# Reshaping an antibody against the exodeoxyribonuclease VII small subunit

An arginine stands amid the hydrophobic side chains of a helical site on the small subunit of exodeoxyribonuclease VII from Gammaproteobacteria. Both chains of the starting antibody Fv reached it. Every structure and every effect on binding described here was computed, not measured.

Target sequence: MSRDTYEANIAFIEQTVKRLERNEVSIDELETLAREFADARKFCADRLTRIESVVQATLGAEEDQSGERT

Starting antibody: VH: EVQLVQSGAEVKKPGSSVKVSCKASGGSFRVYAYSWVRQAPGQGLEWMGVIYPLFGKTNYAQKFQGRVTITADESTSTAYMELSSLRSEDTAVYYCARQPFLLFALPSWGQGTLVTVSS VL: NFMLTQPHSVSESPGKTVTISCTRSSGFILFMFVQWYQQRPGSAPTTVIYEGTKRPSGVPDRFSGSIDSSSNSASLTISGLKTEDEADYYCQSEDLSTGHIVFGGGTKLTVL

Co-folded model of the target and the binder:
């Protein structure tokens, strides 16, 4: 199973937190789930950083010519 | 690579407020979170709260709820922390720290701002 | 809410190895990112370990971090102790239910 979007990873993170709070994580899945949880958090952090960089590079070039930016 | 430069030391009277600034340079501003951490003389590190500029959200430690306000100005890449109703116990060095989204690590710290509350 | 408990102080001789513990009172530390910060007097903290076991660029490999799920604890190990390692050390993690950052109480390392 692959979570390759920001939204899918956020949903997985939120679901996992709820499962942890409710003690719904079995001992057999604990180590695998912990790794997937760490990976999802890092995926979201990396995705936001990459998207912001691309947007800033594009808008920065247009801003130099048009004077518009967010 | 990112630098966090804080405003200078302040001396305040009890009952007043202080607002400390933290200017981020060298990179994106709004996709990171900015936490504030203080340290009273001879004491440990105490987390006060955080702002997520991208989402316009703040989260405060319960101890400071109602007294602390954290804001951000994306146009100047600056985070602010305001602490009101100051008491002598609020004498501390106040740090800002940059935080990647969802990771809660604090890889970059400002130089600290000494706030002295004198009676 | 949970606490991160560290010994108040530790000491050891130059060249020896010291381990500083950080025990999480509730929840599973295995799901958390644990950081270790070094703070010398008059200076801002600096990261020596992040995500439990990783070293930032520039931190010597004699600093290592580990996680022990059975004791629900993290550890910072410093081998080959040098006098410049004398500092305060803080562990830090997150409370997933509140989104808050939690620091341990700090450990004063003395190198004699």
């Amino acid at each position: 199973m692959s979570r390759d979007t920001y939204e899918a990873n956020i949903a997985f993170i939120e679901q996992t937190v709820k499962r942890l709070e409710r003690n719904e994580v079995s001992i057999d899945e604990l180590e695998t789930l912990a790794r997937e949880f760490a990976d999802a958090r890092k995926f979201c952090a990396d995705r936001l950083t990459r998207i912001e960089s691309v947007v800033q590079a594009t808008l920065g070039a247009e801003e130099d010519q048009s004077g518009e930016r967010t | 690579e990112v630098q966090l430069v804080q405003s200078g030391a302040e001396v305040k009277k009890p009952g007043s407020s202080v607002k400390v600034s933290c200017k981020a340079s060298g990179g994106s501003f709004r996709v990171y979170a900015y936490s504030w951490v203080r340290q009273a003389p001879g004491q440990g590190l105490e987390w006060m709260g955080v702002i997520y500029p991208l989402f316009g959200k703040t989260n405060y430690a319960q101890k400071f709820q109602g007294r602390v306000t954290i804001t951000a100005d994306e146009s100047t890449s600056t985070a602010y922390m305001e602490l009101s109703s100051l008491r002598s116990e609020d004498t501390a060095v106040y740090y800002c720290a940059r935080q990647p989204f969802l990771l809660f690590a604090l890889p970059s710290w400002g130089q600290g701002t000494l706030v002295t509350v004198s009676s | 809410n949970f606490m991160l408990t560290q010994p108040h102080s530790v000491s050891e001789s130059p060249g020896k190895t010291v381990t500083i513990s950080c025990t999480r009172s509730s929840g599973f530390i295995l799901f958390m990112f644990v950081q270790w910060y070094q703070q010398r007097p008059g200076s801002a903290p600096t990261t020596v370990i992040y995500e439990g076991t990783k070293r930032p660029s520039g931190v010597p490999d004699r600093f290592s971090g580990s996680i022990d799920s059975s004791s629900n604890s993290a550890s910072l190990t410093i081998s080959g102790l040098k006098t410049e390692d004398e500092a305060d050390y803080y562990c830090q993690s997150e409370d997933l239910s509140t989104g808050h950052i939690v620091f341990g109480g700090g450990t004063k390392l003395t190198v004699l």

Residues are numbered sequentially along each chain, not by an antibody scheme. The arginine, target R41, formed a salt bridge with light E94 and hydrogen bonds with the backbones of heavy L102 and light F31. To one side, the heavy chain covered target Y6, I10, C44 and L48. To the other, the light chain covered target L20, L30, A34 and F37.

Each variant was built on, and compared with, the best design up to that point, called the parent sequence.

## 1. Heavy S28R and light F28V

Heavy S28R with light F28V left the antibody a weaker predicted binder. Heavy S28 in CDR-H1 had grazed target E52, while light F28 in CDR-L1 had rested on target L30. The variant could not be placed reliably on the target, so the cause remained unclear, and the parent sequence was kept.

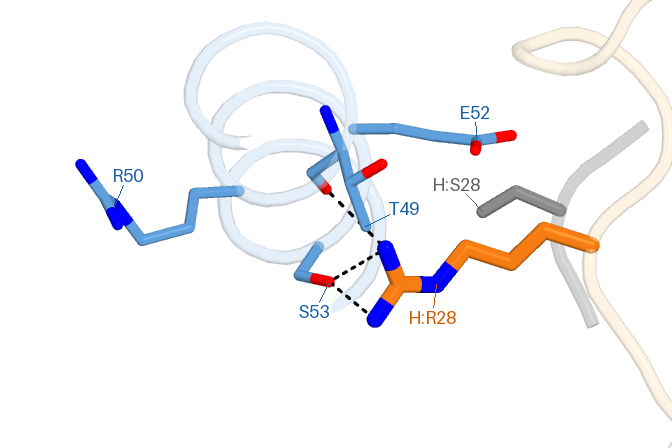
Heavy S28R near target T49, R50, E52 and S53, with the old side chain gray, the new one orange and target residues blue. In every panel, a dashed line is a polar contact in that particular model; a bond that most other predictions lack is treated as absent in the text.

## 2. Heavy F101K and light E94T

The variant carrying heavy F101K and light E94T was predicted to associate far less readily than the parent sequence. Heavy F101 in CDR-H3 had covered target Y6, I10, C44 and L48, and light E94 in CDR-L3 had paired with target R41. No dependable complex emerged. Placing a charge in a hydrophobic patch and removing a salt bridge could each have been costly.

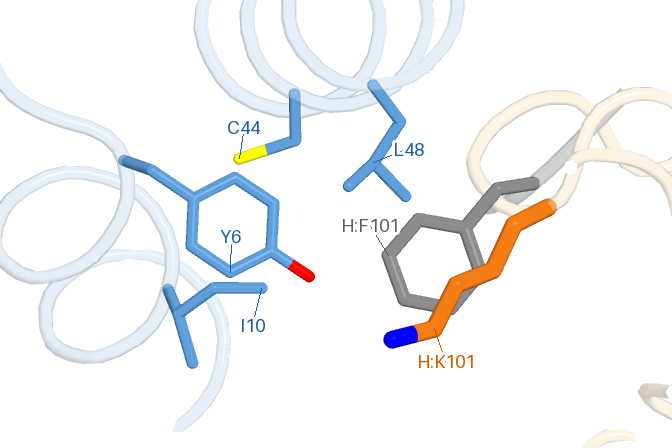
Heavy F101K laid onto the parent's pose, beside target Y6, I10, C44 and L48.

## 3. Light E51H/E94P

When light E51H/E94P was applied, predicted binding fell steeply. Light E51 in CDR-L2 had formed a salt bridge with target K42, as light E94 had with target R41. The new geometry was uncertain, but these neighboring positive charges presumably lost their partners, and proline may also have distorted CDR-L3.

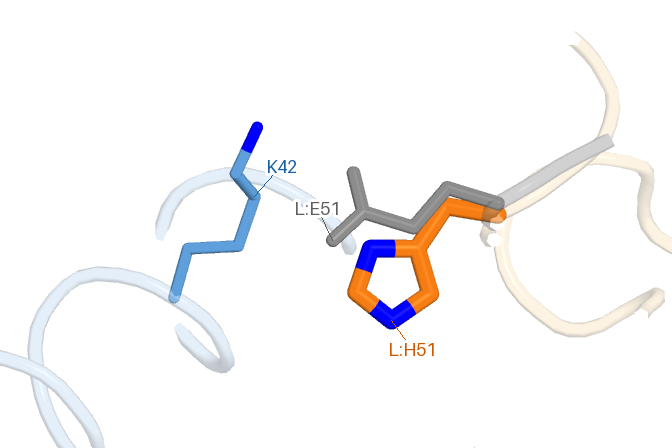
Light E51H laid onto the parent's pose, beside target K42.

## 4. Heavy V31Y and light L96K

Heavy V31Y with light L96K made a much weaker predicted binder. Heavy V31 in CDR-H1 had lain against target L48 and E52, and light L96 in CDR-L3 against target V17 and F37. Tyrosine may have been too bulky, or lysine too polar for its hydrophobic neighbors, but no trustworthy structure was available to check either idea.

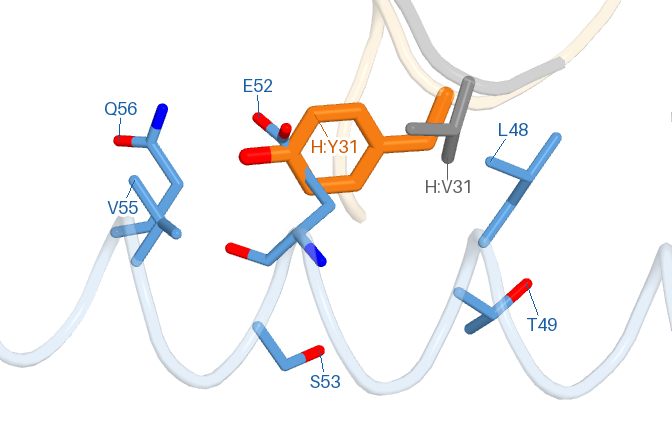
Heavy V31Y overlaid on the parent's pose, near target L48, T49, E52 and V55.

## 5. Heavy F101P/L102F/P107M

The heavy F101P/L102F/P107M variant was predicted to associate more readily and became the parent sequence. In effect, the aromatic ring moved one step along CDR-H3. Heavy F102 kept the leucine's contacts with target R41 and C44, including the backbone hydrogen bond to R41, and took over target Y6, I10 and L48. Heavy P101 settled against target A45 and L48, while heavy V31 and Y32 gained target T49.

The ring may have fitted better from its new position, with proline steadying the loop. Heavy 107 made no lasting target contact before or after, but no single mutation could be credited or dismissed.

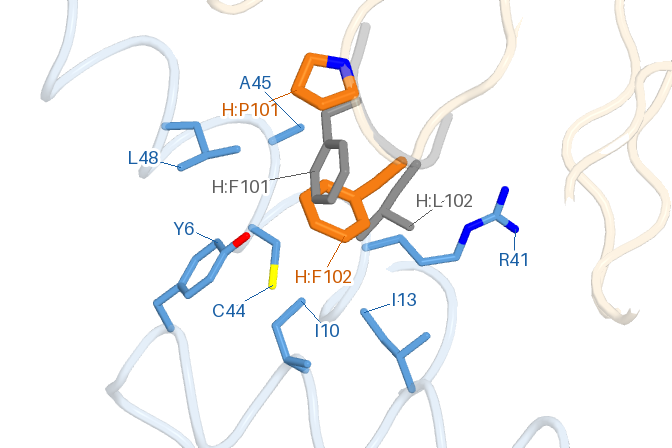
Heavy F101P/L102F among target Y6, I10, R41, C44, A45 and L48.

## 6. Light F28E/E51Y

With light F28E/E51Y, computed binding dropped sharply. Light F28 had touched target L30, and light E51 had paired with target K42. The variant found no convincing placement. Glutamate was probably a poor neighbor for leucine, and tyrosine could not supply the charge that had faced the lysine.

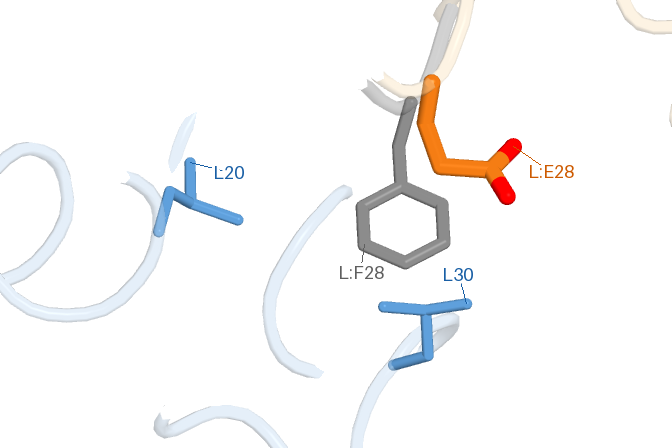
Light F28E overlaid on the parent's pose, near target L20 and L30.

## 7. Heavy F102Q and light F33I

Heavy F102Q with light F33I left a far weaker binder in the prediction. Heavy F102 had spanned the patch around target Y6, I10 and C44, while light F33 in CDR-L1 had leaned on target A38, R41 and K42. The new contacts could not be assigned. Polar glutamine plausibly covered the patch poorly, though the light mutation may have contributed.

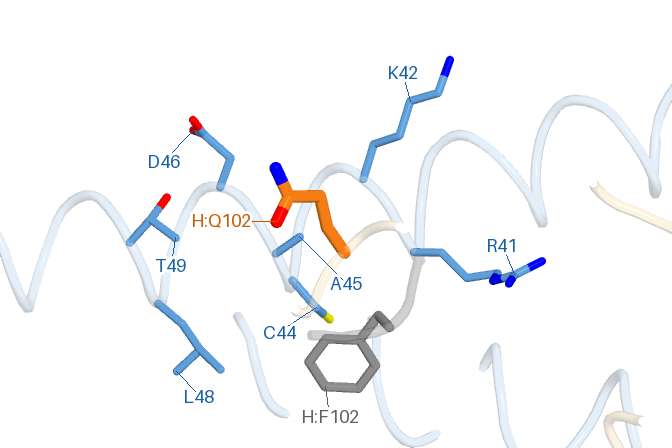
Heavy F102Q laid onto the parent's pose, near target R41, C44, A45 and L48.

## 8. Heavy R30H/V31Y

The heavy R30H/V31Y variant was expected to associate much less readily than the parent sequence. Heavy R30 had formed a salt bridge with target E52, whereas histidine made no consistent contact. Heavy Y31 kept target L48 but traded T49 and E52 for I51, and heavy P101 lost target A45. Both the missing charge pair and the added bulk may have loosened CDR-H1 from this helix.

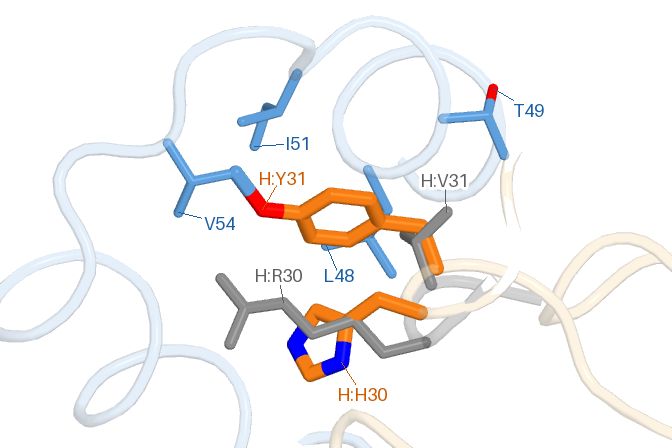
Heavy R30H/V31Y near target L48, T49, I51 and V54, with the parent laid onto the new pose.

## 9. Heavy P100A and light M32A

When heavy P100A and light M32A were introduced, predicted binding rose, and both were carried forward. Neither original residue had engaged the target steadily. Heavy A100 now brushed target A45 and light A32 brushed target R41, while heavy R30 lost its packing against target E52 and heavy P101 against target A45. These contacts did not explain the gain; the smaller residues may have let the loops settle more easily.

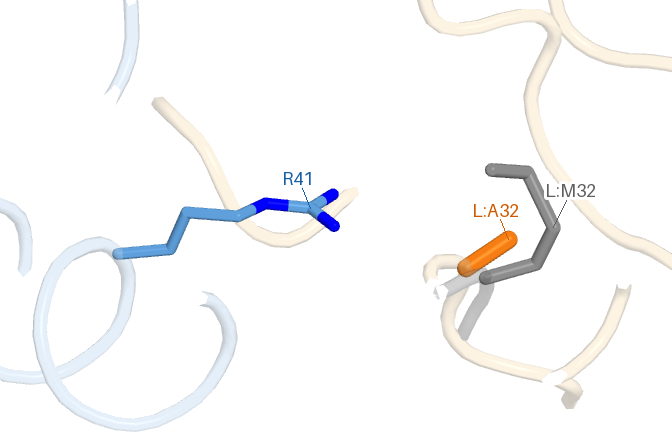
Light M32A beside target R41.

## 10. Heavy L103Q and light F31I/F33Q

Heavy L103Q with light F31I/F33Q gave a weaker predicted binder. Heavy Q103 only skimmed target R41, K42 and A45, where leucine had sat closely. Light I31 retained target L20, L30, A34 and F37 but lost L33 and the backbone hydrogen bond to R41. Light Q33 disengaged, and the salt bridge from light E51 to target K42 disappeared. Some new packing elsewhere apparently failed to offset the looser hold around the arginine.

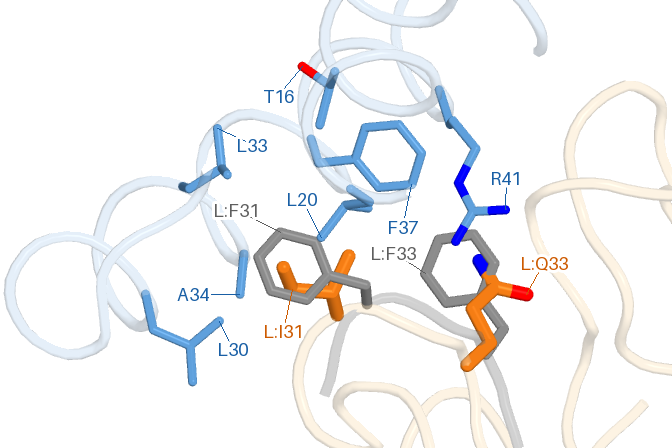
Light F31I/F33Q with target L20, L30, L33, A34, F37 and R41.

## 11. Heavy F102H and light E94R

The variant with heavy F102H and light E94R was predicted to associate far less readily. Its position on the target was unresolved. Arginine replaced the acidic partner of target R41 with a like charge, probably causing repulsion, while histidine offered target Y6, I10 and C44 a smaller, more polar ring than phenylalanine.

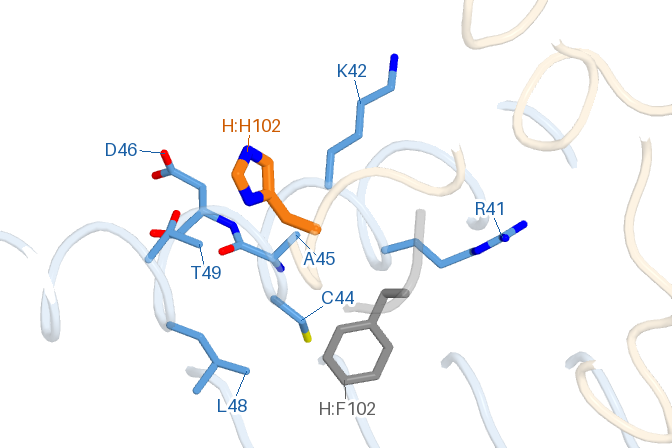
Heavy F102H overlaid on the parent's pose, near target R41, C44, A45 and L48.

## 12. Heavy P101L/F102L

Applying heavy P101L/F102L sent predicted binding down steeply. Heavy L101 touched target L48, as proline had. Heavy L102 kept target C44 and the backbone hydrogen bond to R41, but no longer packed against Y6, I10, R41 or A45. Heavy Y32 also lost target T49. With a ring at neither position, the loop seemed to lack reach despite remaining hydrophobic.

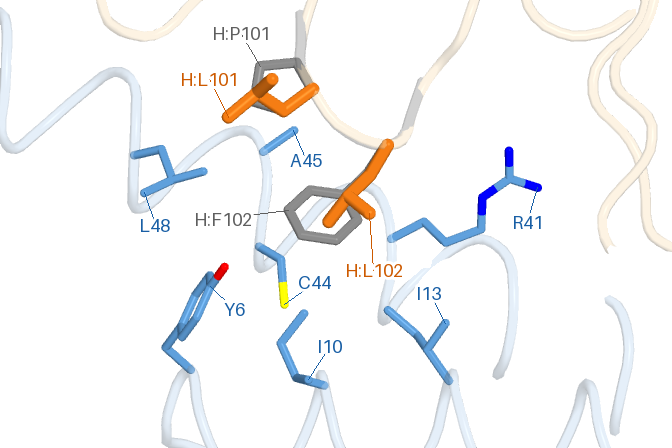
Heavy P101L/F102L among target Y6, I10, R41, C44, A45 and L48.

## 13. Heavy V31N/F102L and light F31D

Heavy V31N/F102L with light F31D produced a much weaker predicted binder. The antibody adopted a different pose. Heavy 102 moved from the patch around target Y6 to target L20, A34 and F37, formerly covered by light F31. Light D31 lay against target A45, and heavy 31 left target T49 and E52 to graze N23 and I27. Removing both rings may have erased what held the original orientation.

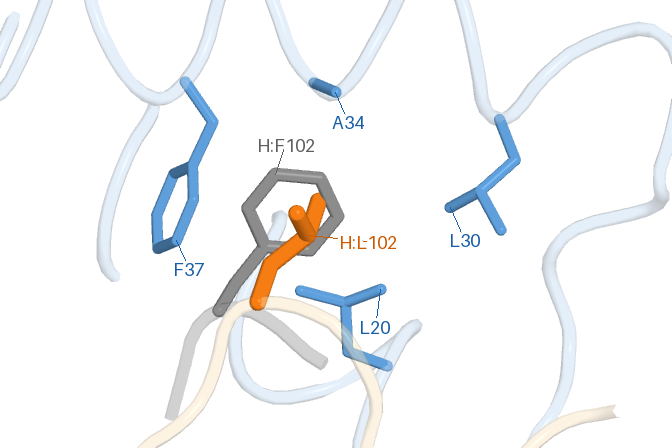
Heavy F102L near target L20, L30, A34 and F37, with the parent laid onto the new pose.

## 14. Heavy L103Y and light F28R

The variant combining heavy L103Y and light F28R was computed to associate much less readily. Heavy L103 had fitted against target R41, K42 and A45, and light F28 against target L30. Without a reliable complex, crowding by tyrosine and a charge beside the target leucine remained only possible explanations.

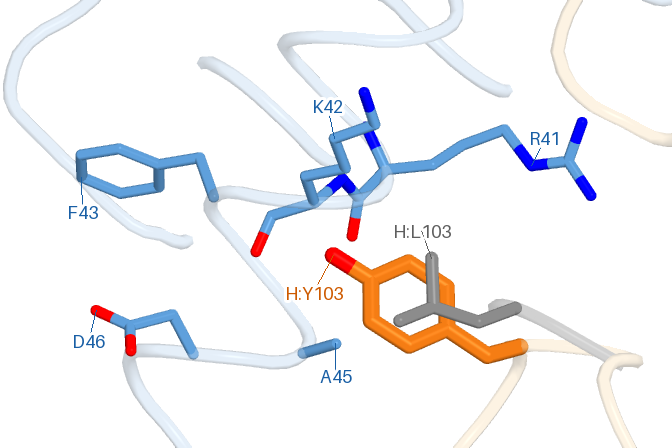
Heavy L103Y laid onto the parent's pose, near target R41, K42, A45 and D46.

## 15. Heavy V31L and light F33I

With heavy V31L and light F33I, predicted binding declined greatly. Heavy L31 kept target E52, but both it and heavy Y32 lost target T49. Light I33 kept target R41 while losing A38 and K42, and that lysine also parted from heavy L103 and light E51. These hydrophobic swaps seem to have unsettled their neighbors, outweighing new light-chain contacts with target V17 and L20.

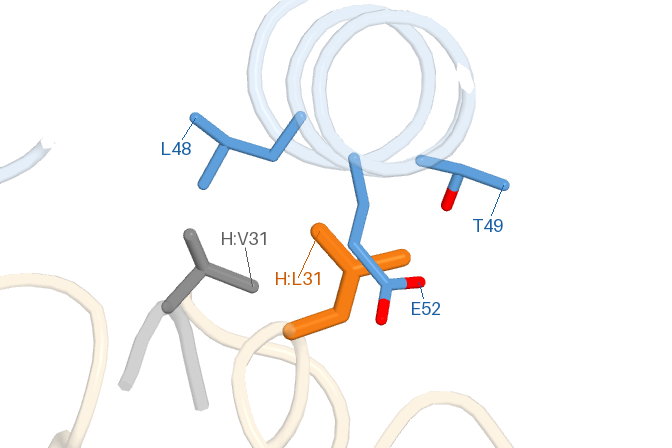
Heavy V31L beside target L48, T49 and E52.

## 16. Heavy F102E and light F31Y/S97R

Heavy F102E with light F31Y/S97R left the antibody a far weaker predicted binder. Both phenylalanines had occupied hydrophobic patches, and light S97 in CDR-L3 had hydrogen-bonded to target E21. No credible bound arrangement emerged. Burying a carboxylate or hydroxyl was probably unfavorable, and arginine may have been too long to replace serine despite its complementary charge.

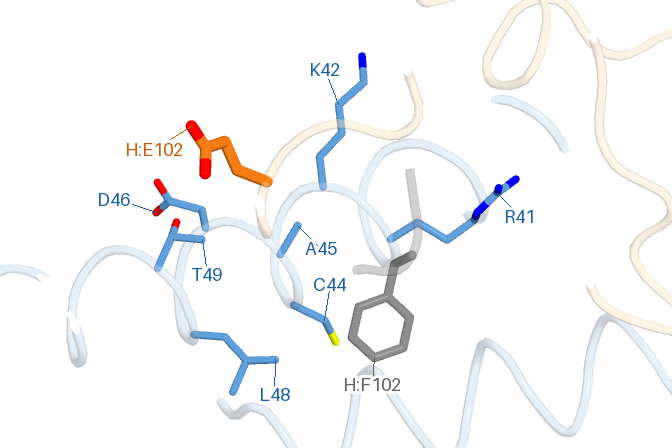
Heavy F102E overlaid on the parent's pose, near target R41, C44, A45 and L48.

## 17. Light F28L/F33P

The light F28L/F33P variant was predicted to associate more readily and became the parent sequence. Light L28 only grazed target L20 and L30, and light P33 retained just a faint contact with target R41. Elsewhere, heavy R30 regained packing against target E52, heavy F102 against target L48, and light L96 against target V17. Heavy L54 lost target L48, and heavy F102 lost its hydrogen bond to target R41.

The thinner local contacts did not account for the improvement. A reshaped CDR-L1 may have let other loops sit better.

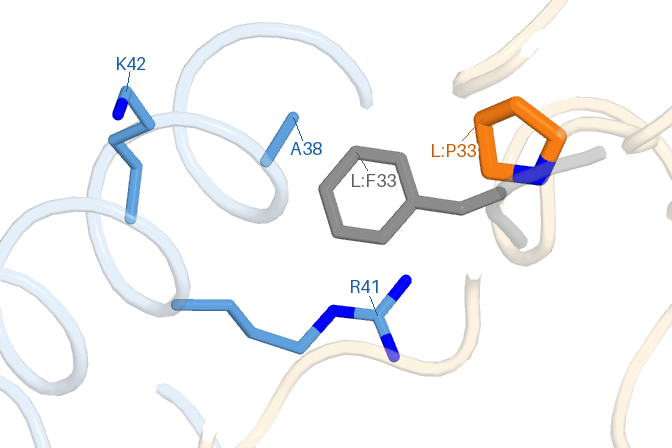
Light F33P beside target A38, R41 and K42.

## 18. Light L30N/S97T

When light L30N/S97T was applied, computed binding fell sharply. Light L30 had nestled against target L30, E31 and A34, and light S97 had hydrogen-bonded to target E21. The variant's placement was uncertain. Asparagine may have sacrificed hydrophobic packing, while threonine's extra methyl group could have disturbed the hydrogen bond.

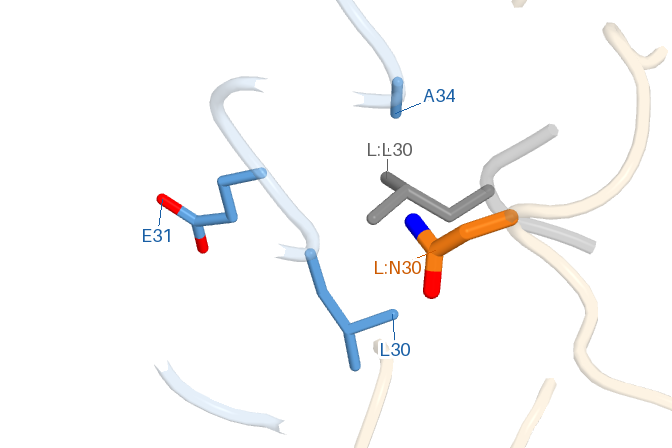
Light L30N laid onto the parent's pose, beside target L30, E31 and A34.

## The resulting design

Variant 17 was the best overall, with far stronger predicted binding than the start and a confidently modelled interface. It carried heavy P100A/F101P/L102F/P107M and light F28L/M32A/F33P.

Final antibody: VH: EVQLVQSGAEVKKPGSSVKVSCKASGGSFRVYAYSWVRQAPGQGLEWMGVIYPLFGKTNYAQKFQGRVTITADESTSTAYMELSSLRSEDTAVYYCARQAPFLFALMSWGQGTLVTVSS VL: NFMLTQPHSVSESPGKTVTISCTRSSGLILFAPVQWYQQRPGSAPTTVIYEGTKRPSGVPDRFSGSIDSSSNSASLTISGLKTEDEADYYCQSEDLSTGHIVFGGGTKLTVL

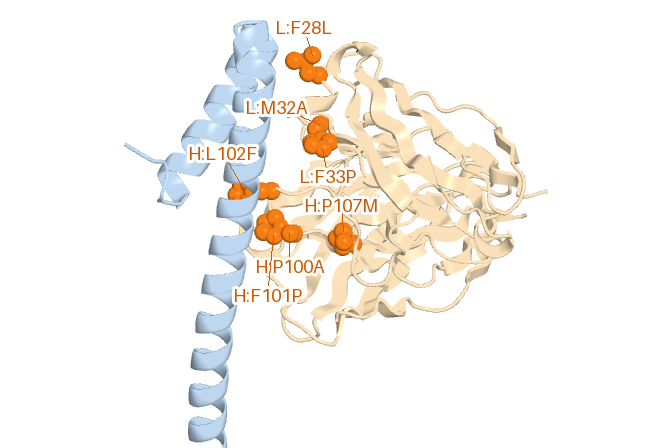
The final complex, with the target pale blue, the antibody pale orange and side chains that differ from the start as orange spheres.

## What this target wants from a binder

The predictions favor an aromatic ring on each side of target R41: heavy F102 against target Y6, I10, C44 and L48, and light F31 against target L20, L30, L33, A34 and F37. For the arginine itself, they favor an acidic partner at light 94, a hydrogen bond from the light 31 backbone and a leucine alongside at heavy 103.

Around this core, they favor compact residues at heavy V31 and P101 near target L48, and leucines at light 30 and 96 to extend the hydrophobic cover. Heavy Y32 and F55 add packing against target T49 and L48, respectively. Polar pairs complete the edges, with heavy R30 meeting target E52 and light S97 meeting target E21. Rings are not required at light 28 and 33, where leucine and proline did better together, although variants with other replacements there fared worse.

Because every variant combined mutations, these preferences are inferences. The predictions argue against polar or charged side chains on the hydrophobic patches, larger residues at heavy 31 or 103, removal of the acids near target R41 and K42, and a CDR-H3 with no ring able to reach target Y6 and I10.